Fitting a nanobody to the strands of a DUF1934 protein

A site that mixes aliphatic and aromatic side chains with charged ones poses a double problem: a binder must cover the nonpolar surface while finding partners for the polar groups it takes out of water. The target here, a DUF1934 family protein from Gemella, presented such a site, built mostly from β-strands.

Target sequence: MNIKIITYVDNKKLLSEKYDGIYIECDKKYILEYTDKNKKKYKIVIDKNKDNVSIIKEGNSMDISGAKSLSVYGTDYGVINLETKLLNVEKLERNNFVRFEIIYKLYFSKFDSQENKLQILININS

Starting nanobody: QVQLAETGGGLVQPGGARTLSCAASESIVAFYPMGWYRQAPGKPRELVAEISKSGSTIYGDSLKGRFTISRDNAANTVNLQMNNLAPEDTALYYCNARTITALRADDYWGQGTQVTVSS

Structure prediction before any mutation:
Amino acid sequence: MNIKIITYVDNKKLLSEKYDGIYIECDKKYILEYTDKNKKKYKIVIDKNKDNVSIIKEGNSMDISGAKSLSVYGTDYGVINLETKLLNVEKLERNNFVRFEIIYKLYFSKFDSQENKLQILININS
Amino acid sequence: QVQLAETGGGLVQPGGARTLSCAASESIVAFYPMGWYRQAPGKPRELVAEISKSGSTIYGDSLKGRFTISRDNAANTVNLQMNNLAPEDTALYYCNARTITALRADDYWGQGTQVTVSS
Repeated sequence: MNIKIITYVDNKKLLSEKYDGIYIECDKKYILEYTDKNKKKYKIVIDKNKDNVSIIKEGNSMDISGAKSLSVYGTDYGVINLETKLLNVEKLERNNFVRFEIIYKLYFSKFDSQENKLQILININS
Repeated sequence: QVQLAETGGGLVQPGGARTLSCAASESIVAFYPMGWYRQAPGKPRELVAEISKSGSTIYGDSLKGRFTISRDNAANTVNLQMNNLAPEDTALYYCNARTITALRADDYWGQGTQVTVSS
């Protein structure tokens, strides 16, 4: 399946990427799997009740839910503590595609945060 | 895609001052952490300064308060004021923008601008 992923940070389009991958609808979850241009594997799990999104990259999992949760993010110059909060999940289905829109917030500190939007467009007739 | 362009490098005498400027291809300077790094020949790239979205700043350990990072949102630039320059400040200076999402972190780099302090 052709998968298009568009990332916005504070309403600015940051990146638009296309992948070949798998989209599966399970009983309680939507599952998306793809490999990026660097051969890294991604799995995105969206709960149908829209209260959690899990991102699994090379076996490491980040869960994004309606409660703020702590994550640790390593950089070349140290470690950044991040908090995440899920704000909204929308699904739109048409004859030949499915679109997810996931809005979540990242907190770097009390004064530094950003609102991210992840748009996932899946061509289901490809 | 974010593109960054540095200007303001050149030859300077010891004790001199210089301002570097980084222009972004998109109106991003107000929204992303931005920074300056430098690389002298045969050395790893090192942090000079970072400025966060809220304006908090971090400086590299070796700078002794001689450098100041600032942001000009109207011009969409990030500037580095360098004072009391010494031969050890000779390096290629790079502008950086860092993005962090749940999927990944990316660094965007300019081509660099050379600062040469005569010995």

All structures and outcomes were computed, and none was tested by experiment. Numbering runs sequentially along each chain, not by an antibody scheme, and residues belong to the nanobody unless assigned to the target.

In the starting complex, CDR3 residues T99 to A105 lay against the strands, CDR1 touched target V9, K12 and L14, and CDR2 made polar contacts with target D10, D112 and S113. Each mutant was compared with the template, the best design up to that point.

The first mutation, R104S, replaced a CDR3 arginine that formed a salt bridge with target E17. Our model suggested that it severely hindered recognition of the target. No reliable binding pose emerged, probably because serine has neither the reach nor the charge to pair with that glutamate.

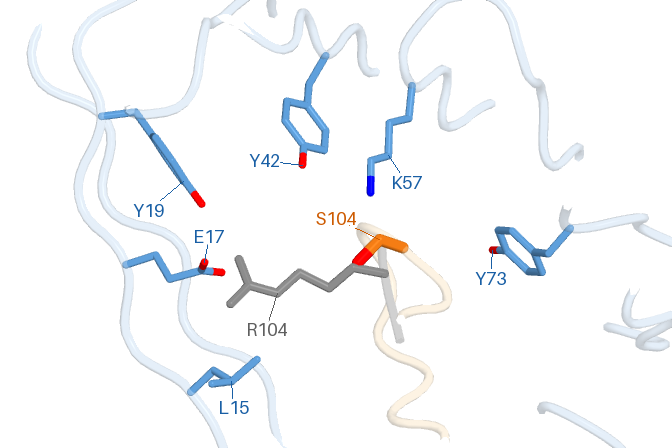
R104S near target E17 and Y73, with the old side chain in gray, the new one in orange and target residues in blue. Dashes in these pictures mark polar contacts in a single prediction; the description keeps to bonds found in a majority of the models.

S52N altered a CDR2 serine that hydrogen-bonded to target D112. The predicted verdict was a loss. The nanobody's placement became uncertain. Asparagine can also donate a hydrogen bond, so its greater size may have been the difficulty.

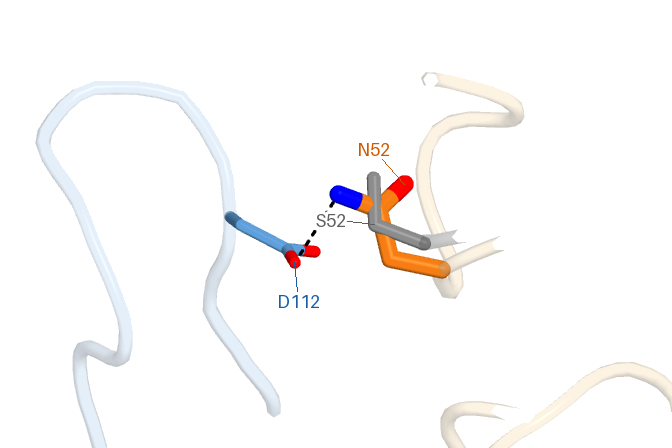
S52N beside target D112.

L103F put an aromatic ring in place of the CDR3 leucine that rested against target I55 and L118. Frankly, the modelled mutant looked like a long step backward. It found no convincing position, suggesting that a rigid ring fitted this nonpolar patch poorly.

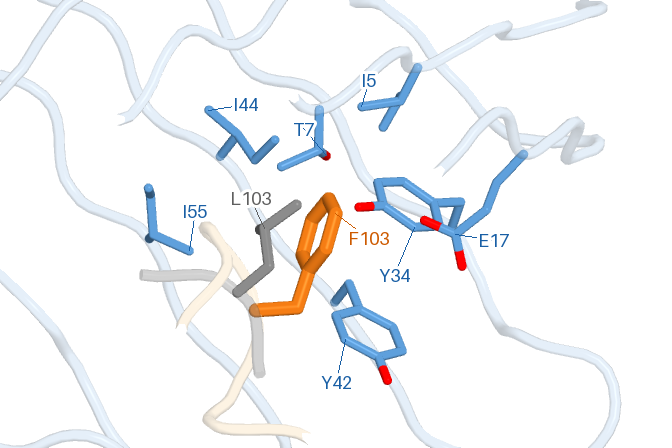
L103F among target Y34, Y42, I44 and I55.

I100F changed a CDR3 isoleucine that contacted target I80 and F108 while its backbone hydrogen-bonded to target Q114. The model suggested weaker recognition. The complex was poorly defined, perhaps because a differently shaped side chain could not preserve both the packing and the backbone bond.

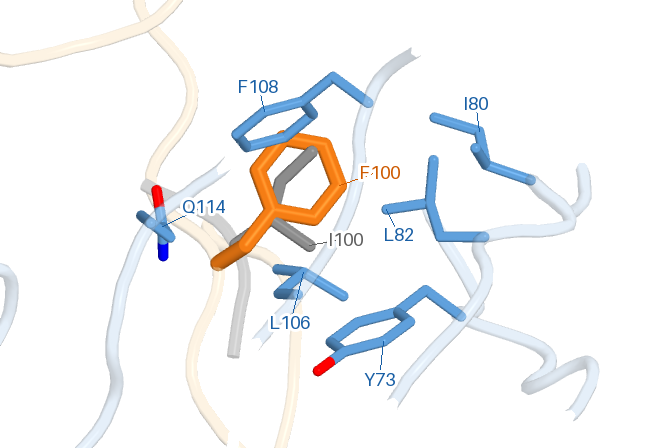
I100F among target Y73, I80, F108 and Q114.

Y108L replaced a CDR3 tyrosine that had no lasting contact with the target. The computed verdict was a loss, and the binding geometry was left in doubt. Direct contacts did not explain this, although the tyrosine may have supported the loop's shape.

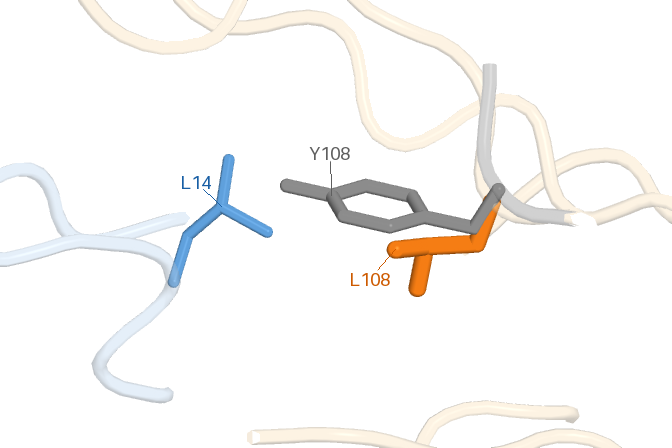
Y108L laid onto the template's pose, near target L14.

E26L exchanged a CDR1 glutamate, also without a steady partner, for leucine. In the prediction, this mutant looked like a wash. Leucine likewise failed to engage the target, which probably accounted for the indifference, and it was not kept.

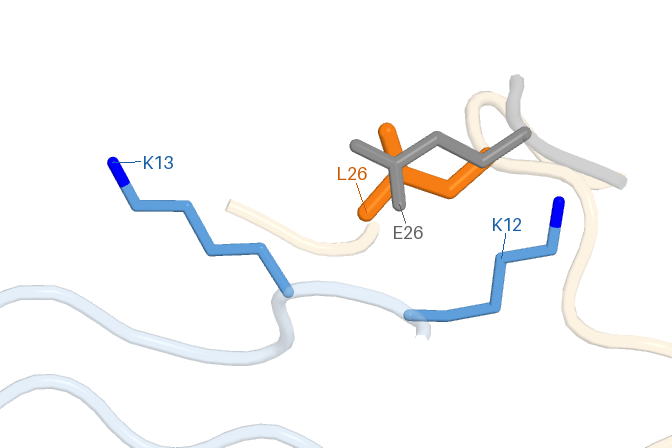
E26L near target K12 and K13.

L103P returned to the leucine that lay against target I55 and L118. Our model suggested that it greatly impaired recognition, and gave no dependable pose. Proline is shorter and constrains the backbone. Taken with L103F, the result implied that nonpolar character was insufficient without a suitable shape.

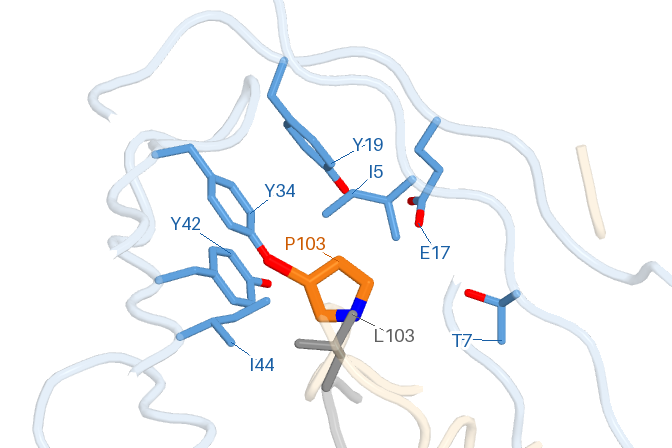
L103P among target I5, Y34, Y42 and I44.

I100L moved a branch in the side chain that met target I80 and F108. The predicted verdict was a heavy loss, with no settled arrangement of the complex. Because leucine and isoleucine are isomers, the likely requirement was isoleucine's particular shape, including the β-branch that favors an extended backbone.

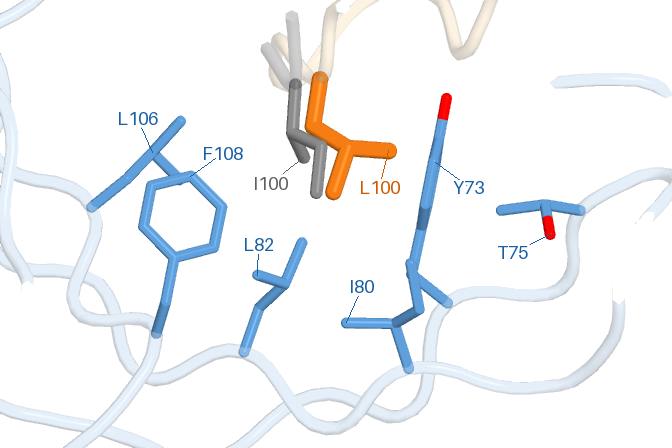
I100L among target I80, L82, L106 and F108.

R104G removed the entire side chain that paired with target E17. The modelled mutant looked like a step backward. As with serine, the nanobody could not be placed reliably, and the missing salt bridge was the simplest shared explanation.

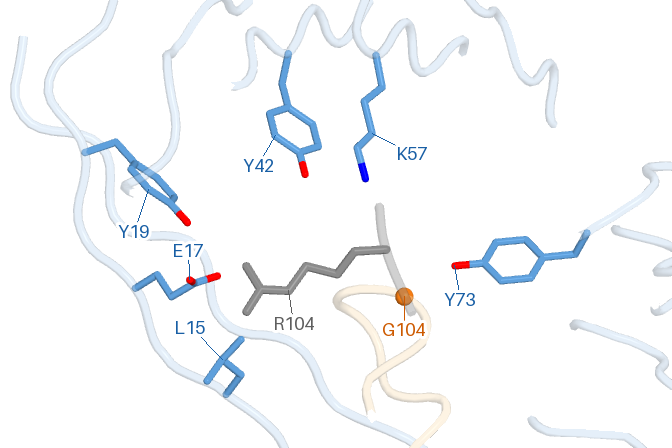
R104G laid onto the template's pose, near target L15, E17 and Y73.

D107E lengthened a CDR3 aspartate that had no steady target contact. The model suggested that it enhanced recognition. E107 now leaned against target Y77, and CDR1 contacts shifted: S27 packed against target K12, A30 against target V9 and Y32 against target F108, while F31 left target K12 and Y32 left target L14. The benefit could have come from the added contact or from this broader resettling. D107E became the template.

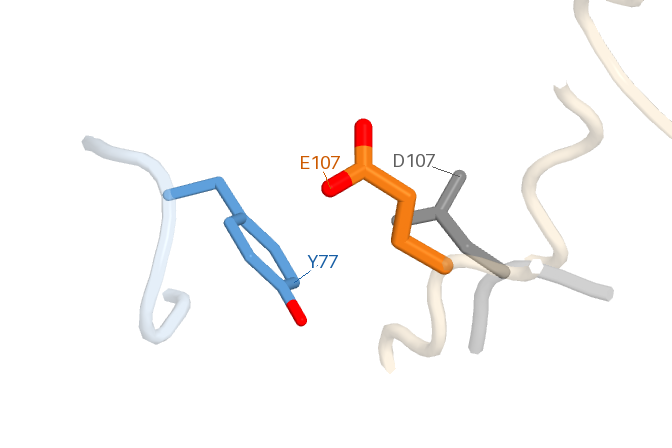
D107E beside target Y77.

A30L/E107D enlarged the CDR1 alanine touching target V9 and restored aspartate beside target Y77. The computed verdict was a gain. L30 lay against target K12 and L14, and D107 retained the contact with target Y77, which evidently did not require glutamate. This new template differed from the start only by A30L, so the leucine appeared useful, probably by covering target L14 and the hydrocarbon stem of target K12.

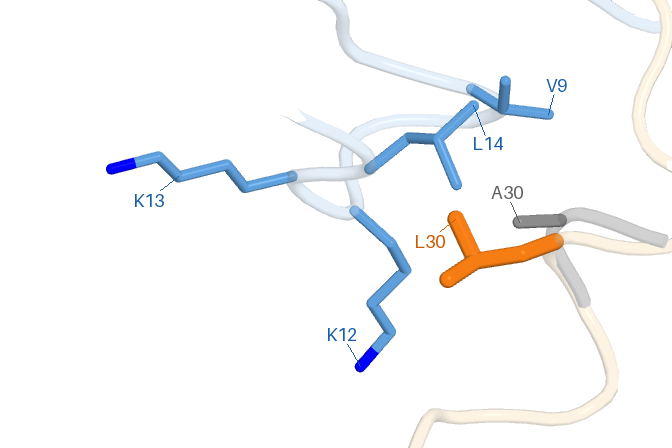
A30L near target V9, K12, K13 and L14.

T101Q/A102W enlarged adjacent CDR3 residues. T101 had touched target T7 and made a backbone hydrogen bond to target Y73, while A102 met target Y104 through both packing and a backbone bond. Frankly, the prediction looked like a major setback. No trustworthy pose remained. Crowding by tryptophan was plausible, but the two mutations could not be judged separately.

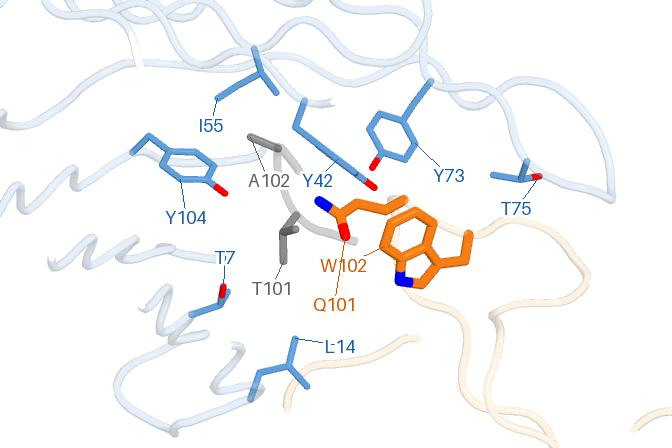
T101Q/A102W laid onto the template's pose, near target T7, I55, Y73 and Y104.

P33K replaced a CDR1 proline that made no persistent contact with the target. Our model suggested improved recognition. The lysine found no steady partner either, and Y32 lost a contact with target D112, so the contacts did not explain the gain. Removing proline may have relaxed the loop. P33K joined A30L in the template.

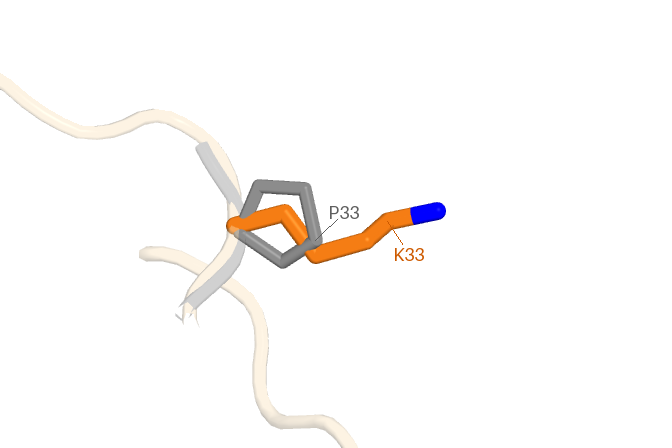
P33K, with no target residue close enough to be drawn.

A102E introduced a charge at the alanine that packed against and hydrogen-bonded to target Y104. The predicted verdict was a loss. Glutamate kept both interactions and reached target I55, but neighboring L103 parted from target I44. Holding a carboxylate in nonpolar surroundings probably cost more than the extra contact returned.

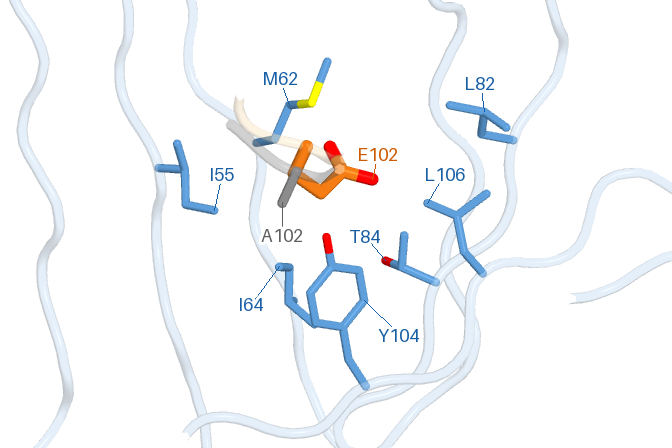
A102E among target I55, M62, I64 and Y104.

S52Y/A102S changed both the serine bonded to target D112 and the alanine against target Y104. The modelled mutant looked like a large step backward. Y52 rested on target D112 without the hydrogen bond, and K53 lost its backbone bond to that residue and its contact with target Q114. S102 still touched and hydrogen-bonded to target Y104. Disruption of the CDR2 network was a likely cause, though a penalty from A102S could not be excluded.

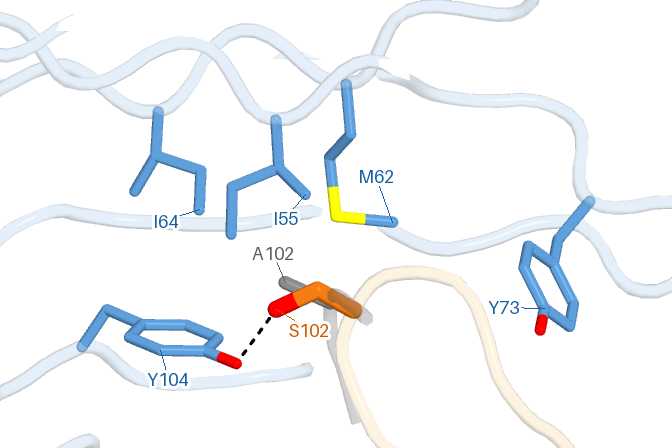
A102S among target I55, M62, Y73 and Y104.

S52N/L103A altered the same serine at target D112 and shortened the leucine lying against target I44, I55 and L118. The model suggested that the pair hindered recognition. N52 touched and hydrogen-bonded to target D112, but K53 lost its backbone bond there and S54 traded a hydrogen bond for packing. A103 only grazed target Y42, I55, K57 and Y73. Both a disturbed polar network and an underfilled nonpolar patch may have contributed, and the template stood.

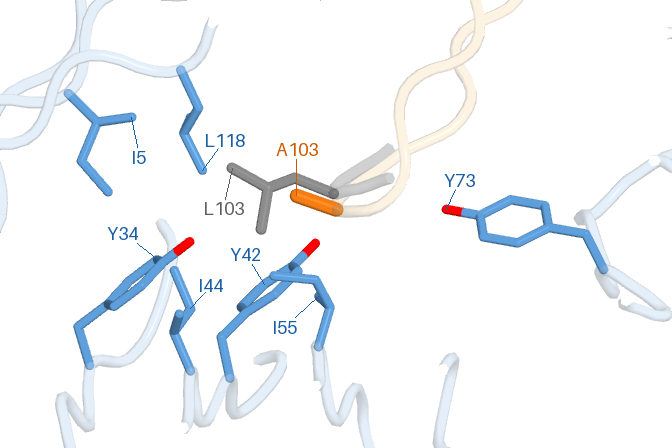
L103A among target Y42, I44, I55 and L118.

The best design overall was A30L/P33K, predicted to be far better than the start and to form a confidently modelled interface.

Final sequence: QVQLAETGGGLVQPGGARTLSCAASESIVLFYKMGWYRQAPGKPRELVAEISKSGSTIYGDSLKGRFTISRDNAANTVNLQMNNLAPEDTALYYCNARTITALRADDYWGQGTQVTVSS

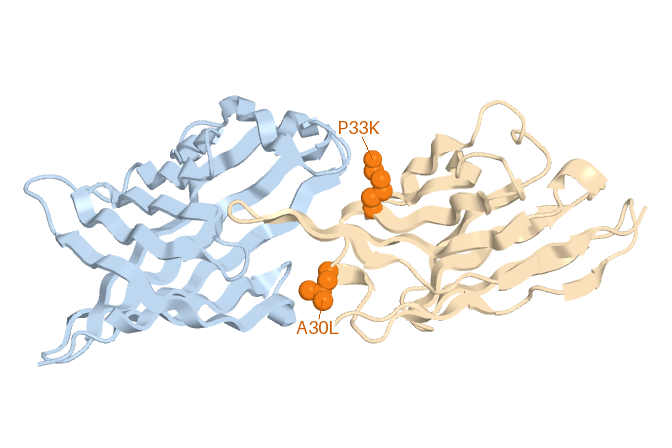
The final complex, with the target in pale blue, the nanobody in pale orange and the A30L and P33K side chains as orange spheres.

For this target, the predictions favored a closely fitted CDR3: isoleucine at 100 against target I80 and F108, a small nonpolar residue at 102 beside target Y104, leucine at 103 against target I44, I55 and L118, and arginine at 104 paired with target E17. Backbone hydrogen bonds to target Y73, Y104 and Q114 secured this loop, while serines at 52 and 54 supplied compact donors to target D112. The lasting gains lay in CDR1, with leucine at 30 over target K12 and L14 and, for unclear reasons, lysine at 33. The predictions argued against reshaping I100 or L103, even conservatively, and against removing R104, enlarging S52, placing an acid at 102, enlarging 101 and 102 together, or assuming that Y108 was dispensable because it lacked a steady contact.